The nanobody covered a patch of helix, strand and loop on its target, a DUF2325 domain-containing protein, where hydrophobic side chains lay among polar and charged ones.

Target sequence: MSVVIIGGNDRMISEYKQICKEYQCKAKVFTQMPGNLKGQIGNPDLLVLFTSTVSHKMINSALKEASKKNLSIARCHSASSTALKSILSDHFIVS

Starting nanobody: EVQLQASGGGLVQAGGSLRLSCAASGSFVNVNSMAWYRQSPGKERELVAKSHGPFTRYADSVKGRFTISNDAAKNTVDLQMNSLKPEDTAVYYCNADVLVVRGGYPGFPDVWGQGTQVTVSS

Modelled complex:
């Protein structure tokens, strides 16, 4: 299982990845706009958007790529560890 | 504008089965997720099942008895309800989270179908 996270706090990247690992998911985290979003986003099982921490331009770019690839999208205003756990528990089972 | 059309409700005896179907139509980029909710008299609307790409989620009260399935090509979702109990009696509503783009701005309108009555007699 793979997850791409768009947004969030730079200081929480390791925590986001650890939380995803508890749900048996590999995570890529983009807290800032990468030079090649199309290539780097890949084909994850879930795209998570933390909308409070990203520019309108970054959100639109991520949604455009997700729409082209028909990716599943979870959106949340909060970028907290609690918010990420809530999203993952809705989609995955903790073993 | 996006419309959801639900069908398949009715009256059935306890232990019986019903299949609900819901189809999304109209102007949208894609359907992100589709779900079934239900509401009994005097109670709040509750999630029954949700389909989100490869992911499915069920209320605890229906696990093992209900199965949600989707056809992404037709933008439809079905709910197979087996081993029905009187407690499953409710109005069932289809819901969809759809992506639209208007004037270059993305939106995720929350779209609901009309309810369909399911009645399970003892």
């Amino acid at each position: 299982m793979s997850v791409v996270i768009i947004g969030g706090n730079d200081r929480m990247i390791s925590e986001y990845k650890q939380i995803c690992k508890e749900y048996q998911c590999k995570a890529k985290v983009f807290t800032q706009m990468p030079g090649n979003l199309k290539g780097q986003i890949g084909n994850p099982d879930l795209l998570v958007l933390f909308t409070s921490t990203v520019s309108h331009k970054m959100i639109n770019s991520a949604l455009k790529e997700a729409s082209k690839k028909n990716l599943s999208i979870a959106r949340c205003h909060s970028a907290s560890s609690t918010a990420l756990k809530s999203i993952l528990s809705d989609h995955f089972i903790v073993s | 504008e996006v419309q959801l059309q639900a069908s398949g409700g009715g009256l059935v005896q306890a232990g019986g089965s019903l299949r609900l179907s819901c189809a999304a139509s109209g102007s949208f980029v894609n359907v992100n997720s589709m779900a079934w909710y239900r509401q009994s008299p005097g109670k709040e609307r509750e999630l029954v099942a949700k389909s989100h790409g490869p992911f499915t989620r069920y209320a605890d009260s229906v696990k093992g008895r209900f199965t949600i399935s989707n056809d992404a090509a037709k933008n439809t979702v079905d709910l197979q309800m087996n081993s029905l109990k009187p407690e499953d009696t409710a109005v069932y509503y289809c819901n969809a989270d759809v992506l639209v783009v208007r004037g270059g701005y993305p939106g995720f309108p929350d779209v609901w179908g009309q309810g369909t009555q399911v009645t399970v007699s003892s």

Every structure and outcome below came from computational prediction and assessment of the interface, with nothing measured experimentally. Each round mutated the parent, meaning the best design so far. Residues are numbered sequentially along each chain, without an antibody numbering scheme.

At the start, all three binding loops reached the target. In CDR1, Asn30 and Asn32 hydrogen-bonded to target Asn70 and the Ile73 backbone, respectively. CDR2 made contact through His52, Phe55 and Arg57, and CDR3 through Asp97, Tyr105, Pro106 and Phe108.

## Round 1: Tyr105 and Pro106

Tyr105→Ala with Pro106→Tyr was expected to help greatly. Tyr105 had rested against target His56, whereas alanine only grazed Asn60. The new Tyr106 kept proline's contacts with target Asn60 and Leu63, reached Lys64, and made a backbone hydrogen bond to Asn60.

Replacing proline frees a backbone NH, and tyrosine offers a broad ring to lay against a helix. That may explain the gain, although neither mutation was tested alone. Both were carried forward.

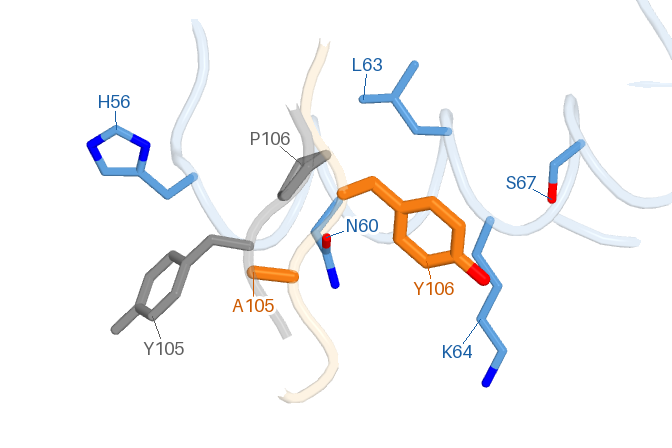
Tyr105→Ala and Pro106→Tyr, with old side chains in gray, new ones in orange, and target His56, Asn60, Leu63, Lys64 and Ser67 in blue. These views use one predicted model apiece and draw its polar contacts as dashes; the discussion ignores those that don't recur across predictions.

## Round 2: Phe55

Phe55→Leu was predicted to hurt badly. The CDR2 phenylalanine had nestled among target Met1, Asp45, Leu46, His91 and Phe92. Leucine reached only His91, and binder His52 also stopped packing against target Ile73. The smaller, branched side chain probably could not fill a largely hydrophobic site suited to a flat ring. The parent was kept.

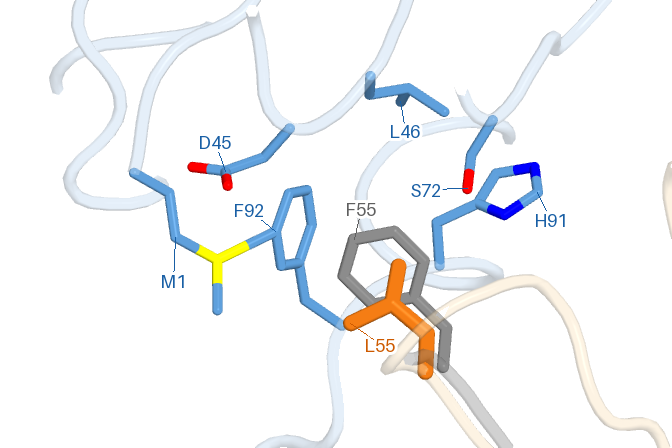
Phe55→Leu among target Met1, Asp45, Leu46, His91 and Phe92.

## Round 3: Asn32 and Phe55

Combining Asn32→Tyr with Phe55→Leu was expected to hurt severely, and the pair was dropped. The variant could not be placed reliably on the target, so its contacts were unknown. Tyrosine may have been too bulky where Asn32 had bonded to the backbone of target Ile73, but Phe55→Leu had already done great harm alone.

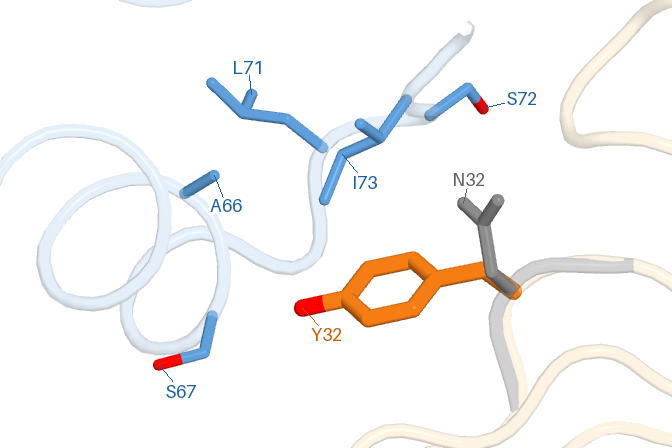
Asn32→Tyr, with the variant laid onto the parent's pose, near target Ser67, Leu71, Ser72 and Ile73.

## Round 4: His52 and Pro54

In CDR2, His52→Arg and Pro54→Lys were predicted to hurt a great deal. Arginine preserved histidine's hydrogen bonds to target His91 and the Ile73 backbone, but lost its packing against Ser72 and Ile73. Pro54 had only brushed target Ser72, while lysine formed a salt bridge with Asp45. Binder Phe108 also gained a backbone hydrogen bond to target Arg75.

The new polar contacts may have been outweighed by looser packing or by the loss of proline's rigidity in the loop. Neither mutation was retained.

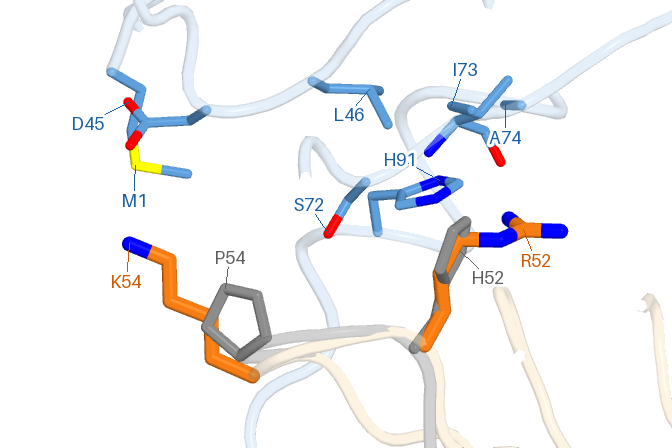
His52→Arg and Pro54→Lys beside target Asp45, Ser72, Ile73 and His91.

## Round 5: Ala105

Ala105→Lys was expected to make little difference. Alanine had skimmed target Asn60, and lysine made similarly faint contact with His56 and Asn60. This CDR3 side chain probably faced mostly solvent, where a long, charged group would cost and earn little. The parent stayed.

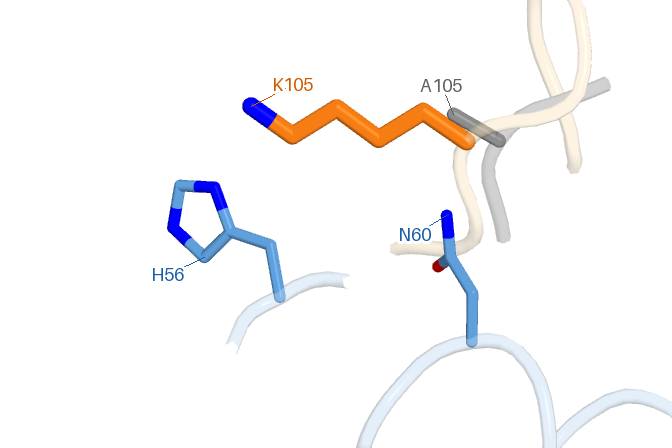
Ala105→Lys near target His56 and Asn60.

## Round 6: Asn30

The prediction for Asn30→Arg was that it would hurt. In the parent, this CDR1 asparagine lay only lightly against target Ser67 and Asn70. Arginine leaned on Asn70 and hydrogen-bonded to the backbone of target Leu71. These added contacts did not explain the setback, and Asn30 remained.

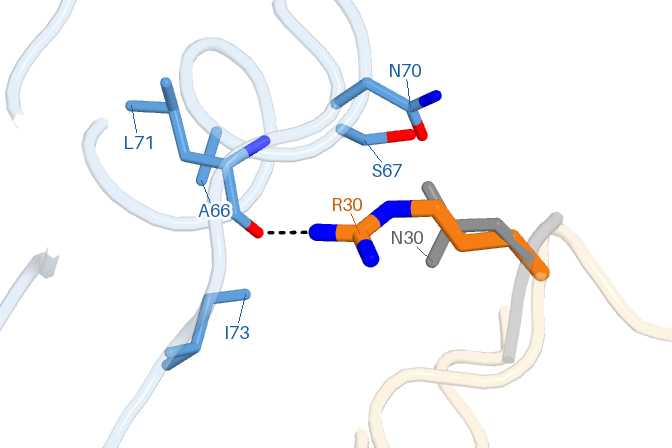
Asn30→Arg beside target Ser67, Asn70 and Leu71.

## Round 7: Val29

Val29→Ser, in CDR1, was expected to help. Both side chains made only glancing contact with target Ser67, but the neighbouring binder residue, Asn30, now settled against Ser67 and hydrogen-bonded to its side chain and backbone. Meanwhile, binder Tyr106 lost its backbone bond to target Asn60 and its contact with Lys64.

The benefit seemed indirect: a small polar residue in place of branched valine may have let the loop present Asn30 better. Ser29 became part of the parent.

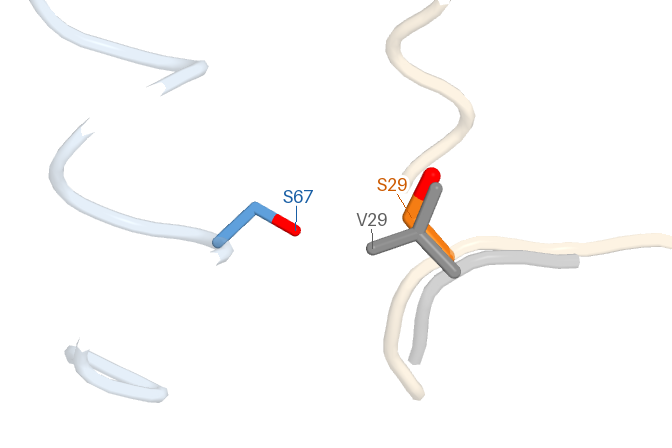
Val29→Ser next to target Ser67.

## Round 8: Asn32 and Ala105

Together, Asn32→Ala and Ala105→Gln were predicted to hurt severely, and both were discarded. No dependable model of the complex emerged. Alanine cannot make the side-chain hydrogen bond that Asn32 had offered the backbone of target Ile73. Since position 105 had tolerated lysine, losing Asn32 was the likelier cause, though this round did not isolate it.

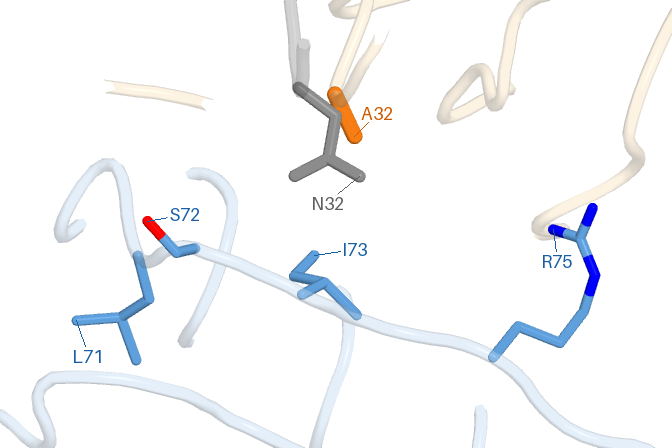
Asn32→Ala beside target Leu71, Ser72, Ile73 and Arg75.

## Round 9: Asp97 and Tyr106

The CDR3 pair Asp97→Asn and Tyr106→His was expected to hurt. Neutral asparagine gave up the salt bridge to target Arg75 and found no lasting contact in its place. Tyr106 had spread across target His56, Ile59, Asn60 and Leu63, whereas histidine packed only against Leu63 and hydrogen-bonded to Asn60. Binder Leu99 also lost its packing against target Leu63, and binder Val101 and Gly103 lost contacts with Lys64.

The missing charge, the smaller ring or both could have loosened the loop. The parent was unchanged.

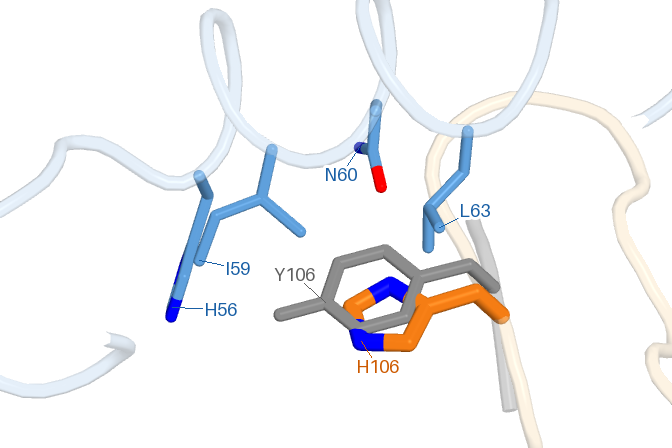
Tyr106→His with target His56, Ile59, Asn60 and Leu63.

## Round 10: Ala105 and Pro109

Ala105→Val with Pro109→Glu was predicted to help, and both entered the parent. Valine scarcely reached target Asn60, and position 109 had no consistent target contact before or after. Elsewhere, the backbones of binder Gly104 and Tyr106 gained hydrogen bonds to Asn60, and binder Ser29 gained one to target Ser67. In exchange, binder Val101 came away from target Leu63 and Lys64, and Gly103 lost its bond to Lys64.

This suggested that CDR3 had resettled along the helix, an effect that could have come from either mutation.

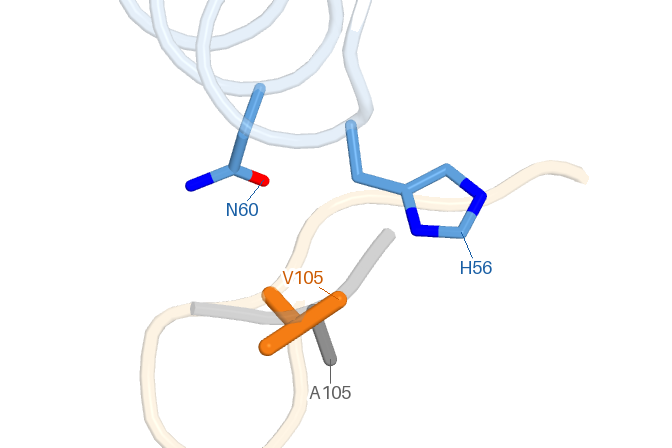
Ala105→Val near target His56 and Asn60.

## Round 11: Ser29 and Arg57

Introducing Ser29→Arg and Arg57→Asp was expected to hurt greatly. The nanobody's placement became too uncertain to read contacts from. In the parent, Ser29 had hydrogen-bonded to target Ser67, and Arg57 had formed a salt bridge with target Asp90. Aspartate would probably repel Asp90, while arginine might crowd CDR1. Neither was kept.

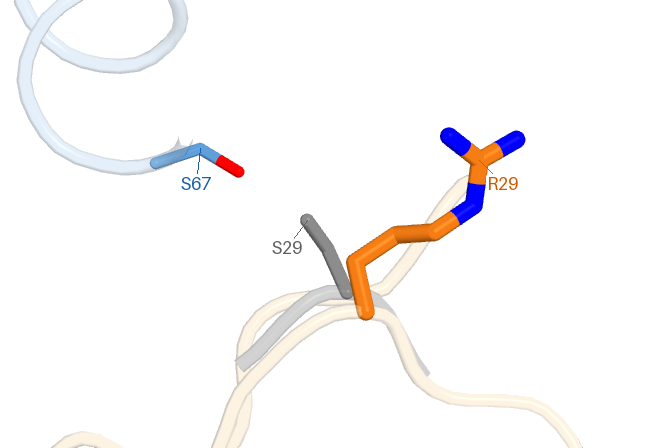
Ser29→Arg near target Ser67, with the variant superimposed on the parent's pose.

## Round 12: Gly104 and Val105

Gly104→Lys and Val105→Ile were predicted to hurt markedly, so the parent stood. Position 104 lost its backbone hydrogen bond to target Asn60, which both new residues merely grazed. Over in CDR1, Asn30 lost its bonds and packing with target Ser67.

Glycine permits backbone angles that other residues resist, so lysine may have distorted the loop. The tolerance seen at position 105 fitted that reading without proving it.

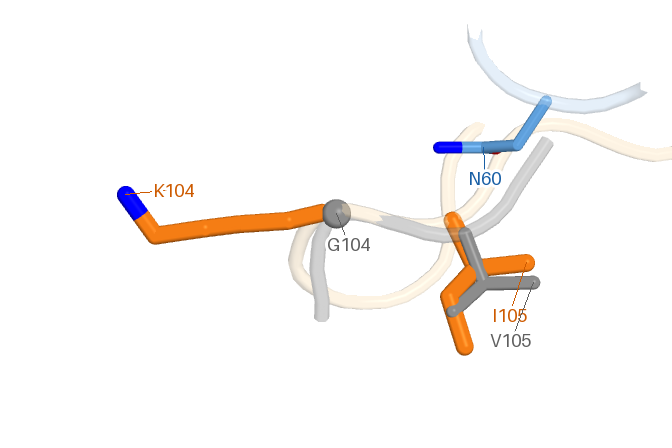
Gly104→Lys and Val105→Ile beside target Asn60.

## Round 13: Asn30 and His52

Pairing Asn30→Asp with His52→Arg was expected to hurt. Aspartate held the hydrogen bond to target Asn70 but lost the contacts with Ser67, plausibly because it lacks an amide NH₂ to donate to a backbone carbonyl. Arg52 this time kept all of histidine's contacts and added target Ala74.

The contacts pointed toward position 30, but arginine at 52 had also featured in an earlier setback and could not be cleared. Both mutations were left behind.

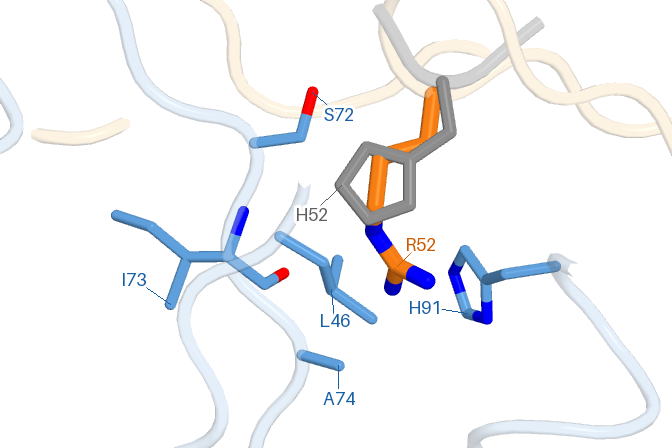
His52→Arg among target Ser72, Ile73, Ala74 and His91.

## Round 14: Phe55 and Phe108

Phe55→Leu, now joined by Phe108→Tyr, was predicted to hurt badly. Leucine retained target Leu46 and His91 but lost Met1, Asp45 and Phe92. Tyr108 stayed against target Leu63 and Arg75 but left Ile73. Binder His52 traded packing against target Ser72 and Ile73 for Ala74, Pro54 reached target Met1, and Asn30 lost its bond to the Ser67 backbone.

Given round 2, losing the ring at position 55 probably accounted for much of the damage. The parent was retained.

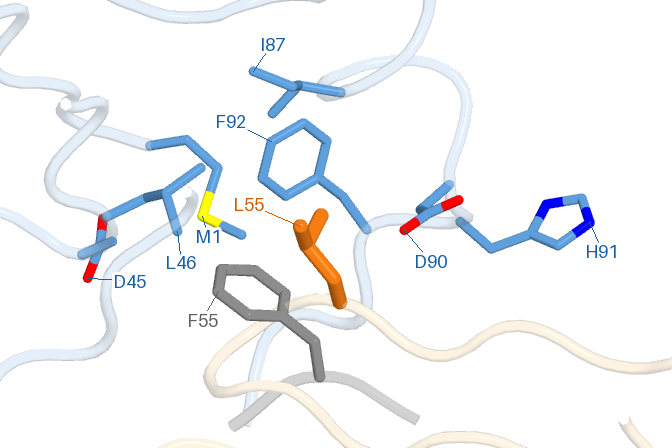
Phe55→Leu with target Met1, Asp45, Leu46, His91 and Phe92.

## Round 15: Arg57 and Phe108

Arg57→Pro plus Phe108→Tyr was expected to hurt, and the pair went no further. Proline gave up the salt bridge with target Asp90 and hardly reached that residue, while binder His52 lost its packing against target Ile73. Tyr108 matched phenylalanine's contacts with target Leu63, Ile73 and Arg75. The lost charge pair was the more evident explanation, although a cost from tyrosine's hydroxyl remained possible.

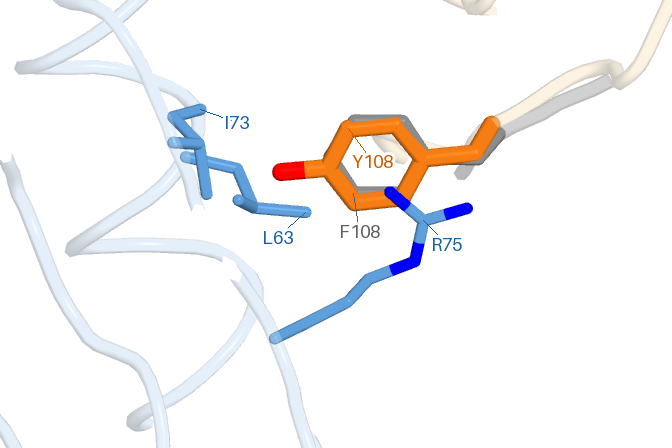
Phe108→Tyr beside target Leu63, Ile73 and Arg75.

## Round 16: Leu99 and Phe108

Within CDR3, Leu99→Ile and Phe108→Ala were predicted to hurt. Isoleucine lay against target Leu63 and Ser67 as leucine had, but alanine lost Leu63 and Ile73, keeping only Arg75. Binder Tyr106 gained packing against target Asn60, yet the hydrogen bonds from binder Asn30 to Ser67 and from Gly104 to Asn60 disappeared.

Removing the ring probably left a hydrophobic gap between the target's helix and strand. Neither mutation was adopted.

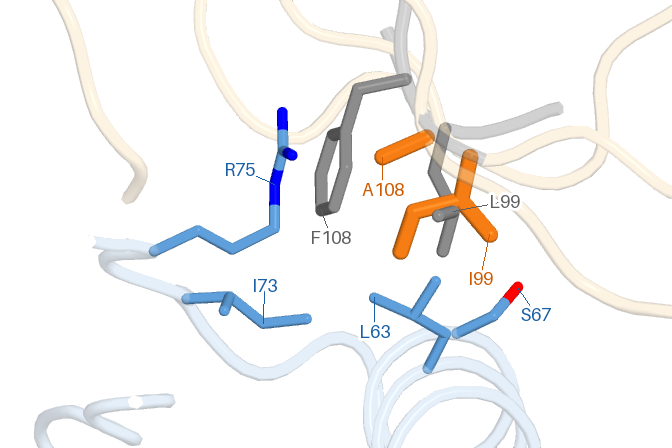
Leu99→Ile and Phe108→Ala with target Leu63, Ser67, Ile73 and Arg75.

## What the predictions favored

The best design was the parent from round 10, which differed from the start by Val29→Ser, Tyr105→Val, Pro106→Tyr and Pro109→Glu. Together these were expected to help greatly, and the interface was modelled with confidence.

Final nanobody: EVQLQASGGGLVQAGGSLRLSCAASGSFSNVNSMAWYRQSPGKERELVAKSHGPFTRYADSVKGRFTISNDAAKNTVDLQMNSLKPEDTAVYYCNADVLVVRGGVYGFEDVWGQGTQVTVSS

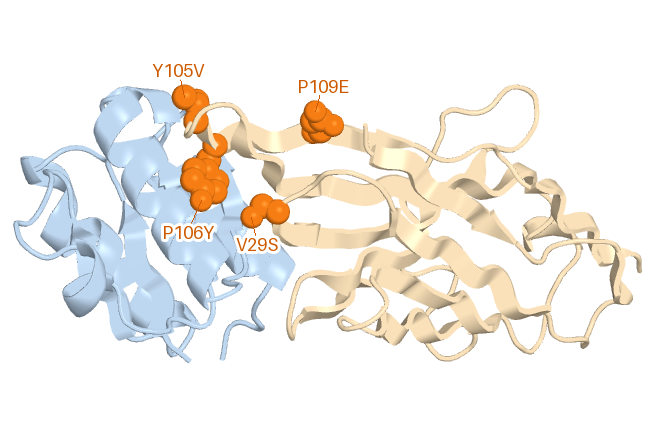
The whole final complex, with the target in pale blue, the binder in pale orange, and side chains that differ from the start as orange spheres.

The predictions favored aromatic rings over the target's hydrophobic patches. The clearest case was binder Phe55, among target Met1, Leu46, His91 and Phe92. Binder Tyr106 against the helix at Leu63 and Lys64, and Phe108 across Leu63, Ile73 and Arg75, were supported only by paired mutations.

Around those rings, the favored binder used compact hydrogen-bonding residues: Ser29 and Asn30 for target Ser67, Asn32 and His52 for the Ile73 backbone, and the backbone of Gly104 for Asn60. It also matched charges, with Arg57 opposite target Asp90 and Asp97 opposite target Arg75. Position 105 accepted varied side chains.

The predictions argued against leucine at binder position 55 and arginine at 30. With less certainty about individual causes, they also disfavored breaking either salt bridge, shrinking the rings at 106 or 108, and replacing Asn32, His52 or Gly104. An added hydrogen bond or salt bridge did not by itself signal a better design, so each mutation was best judged by what happened across all three loops.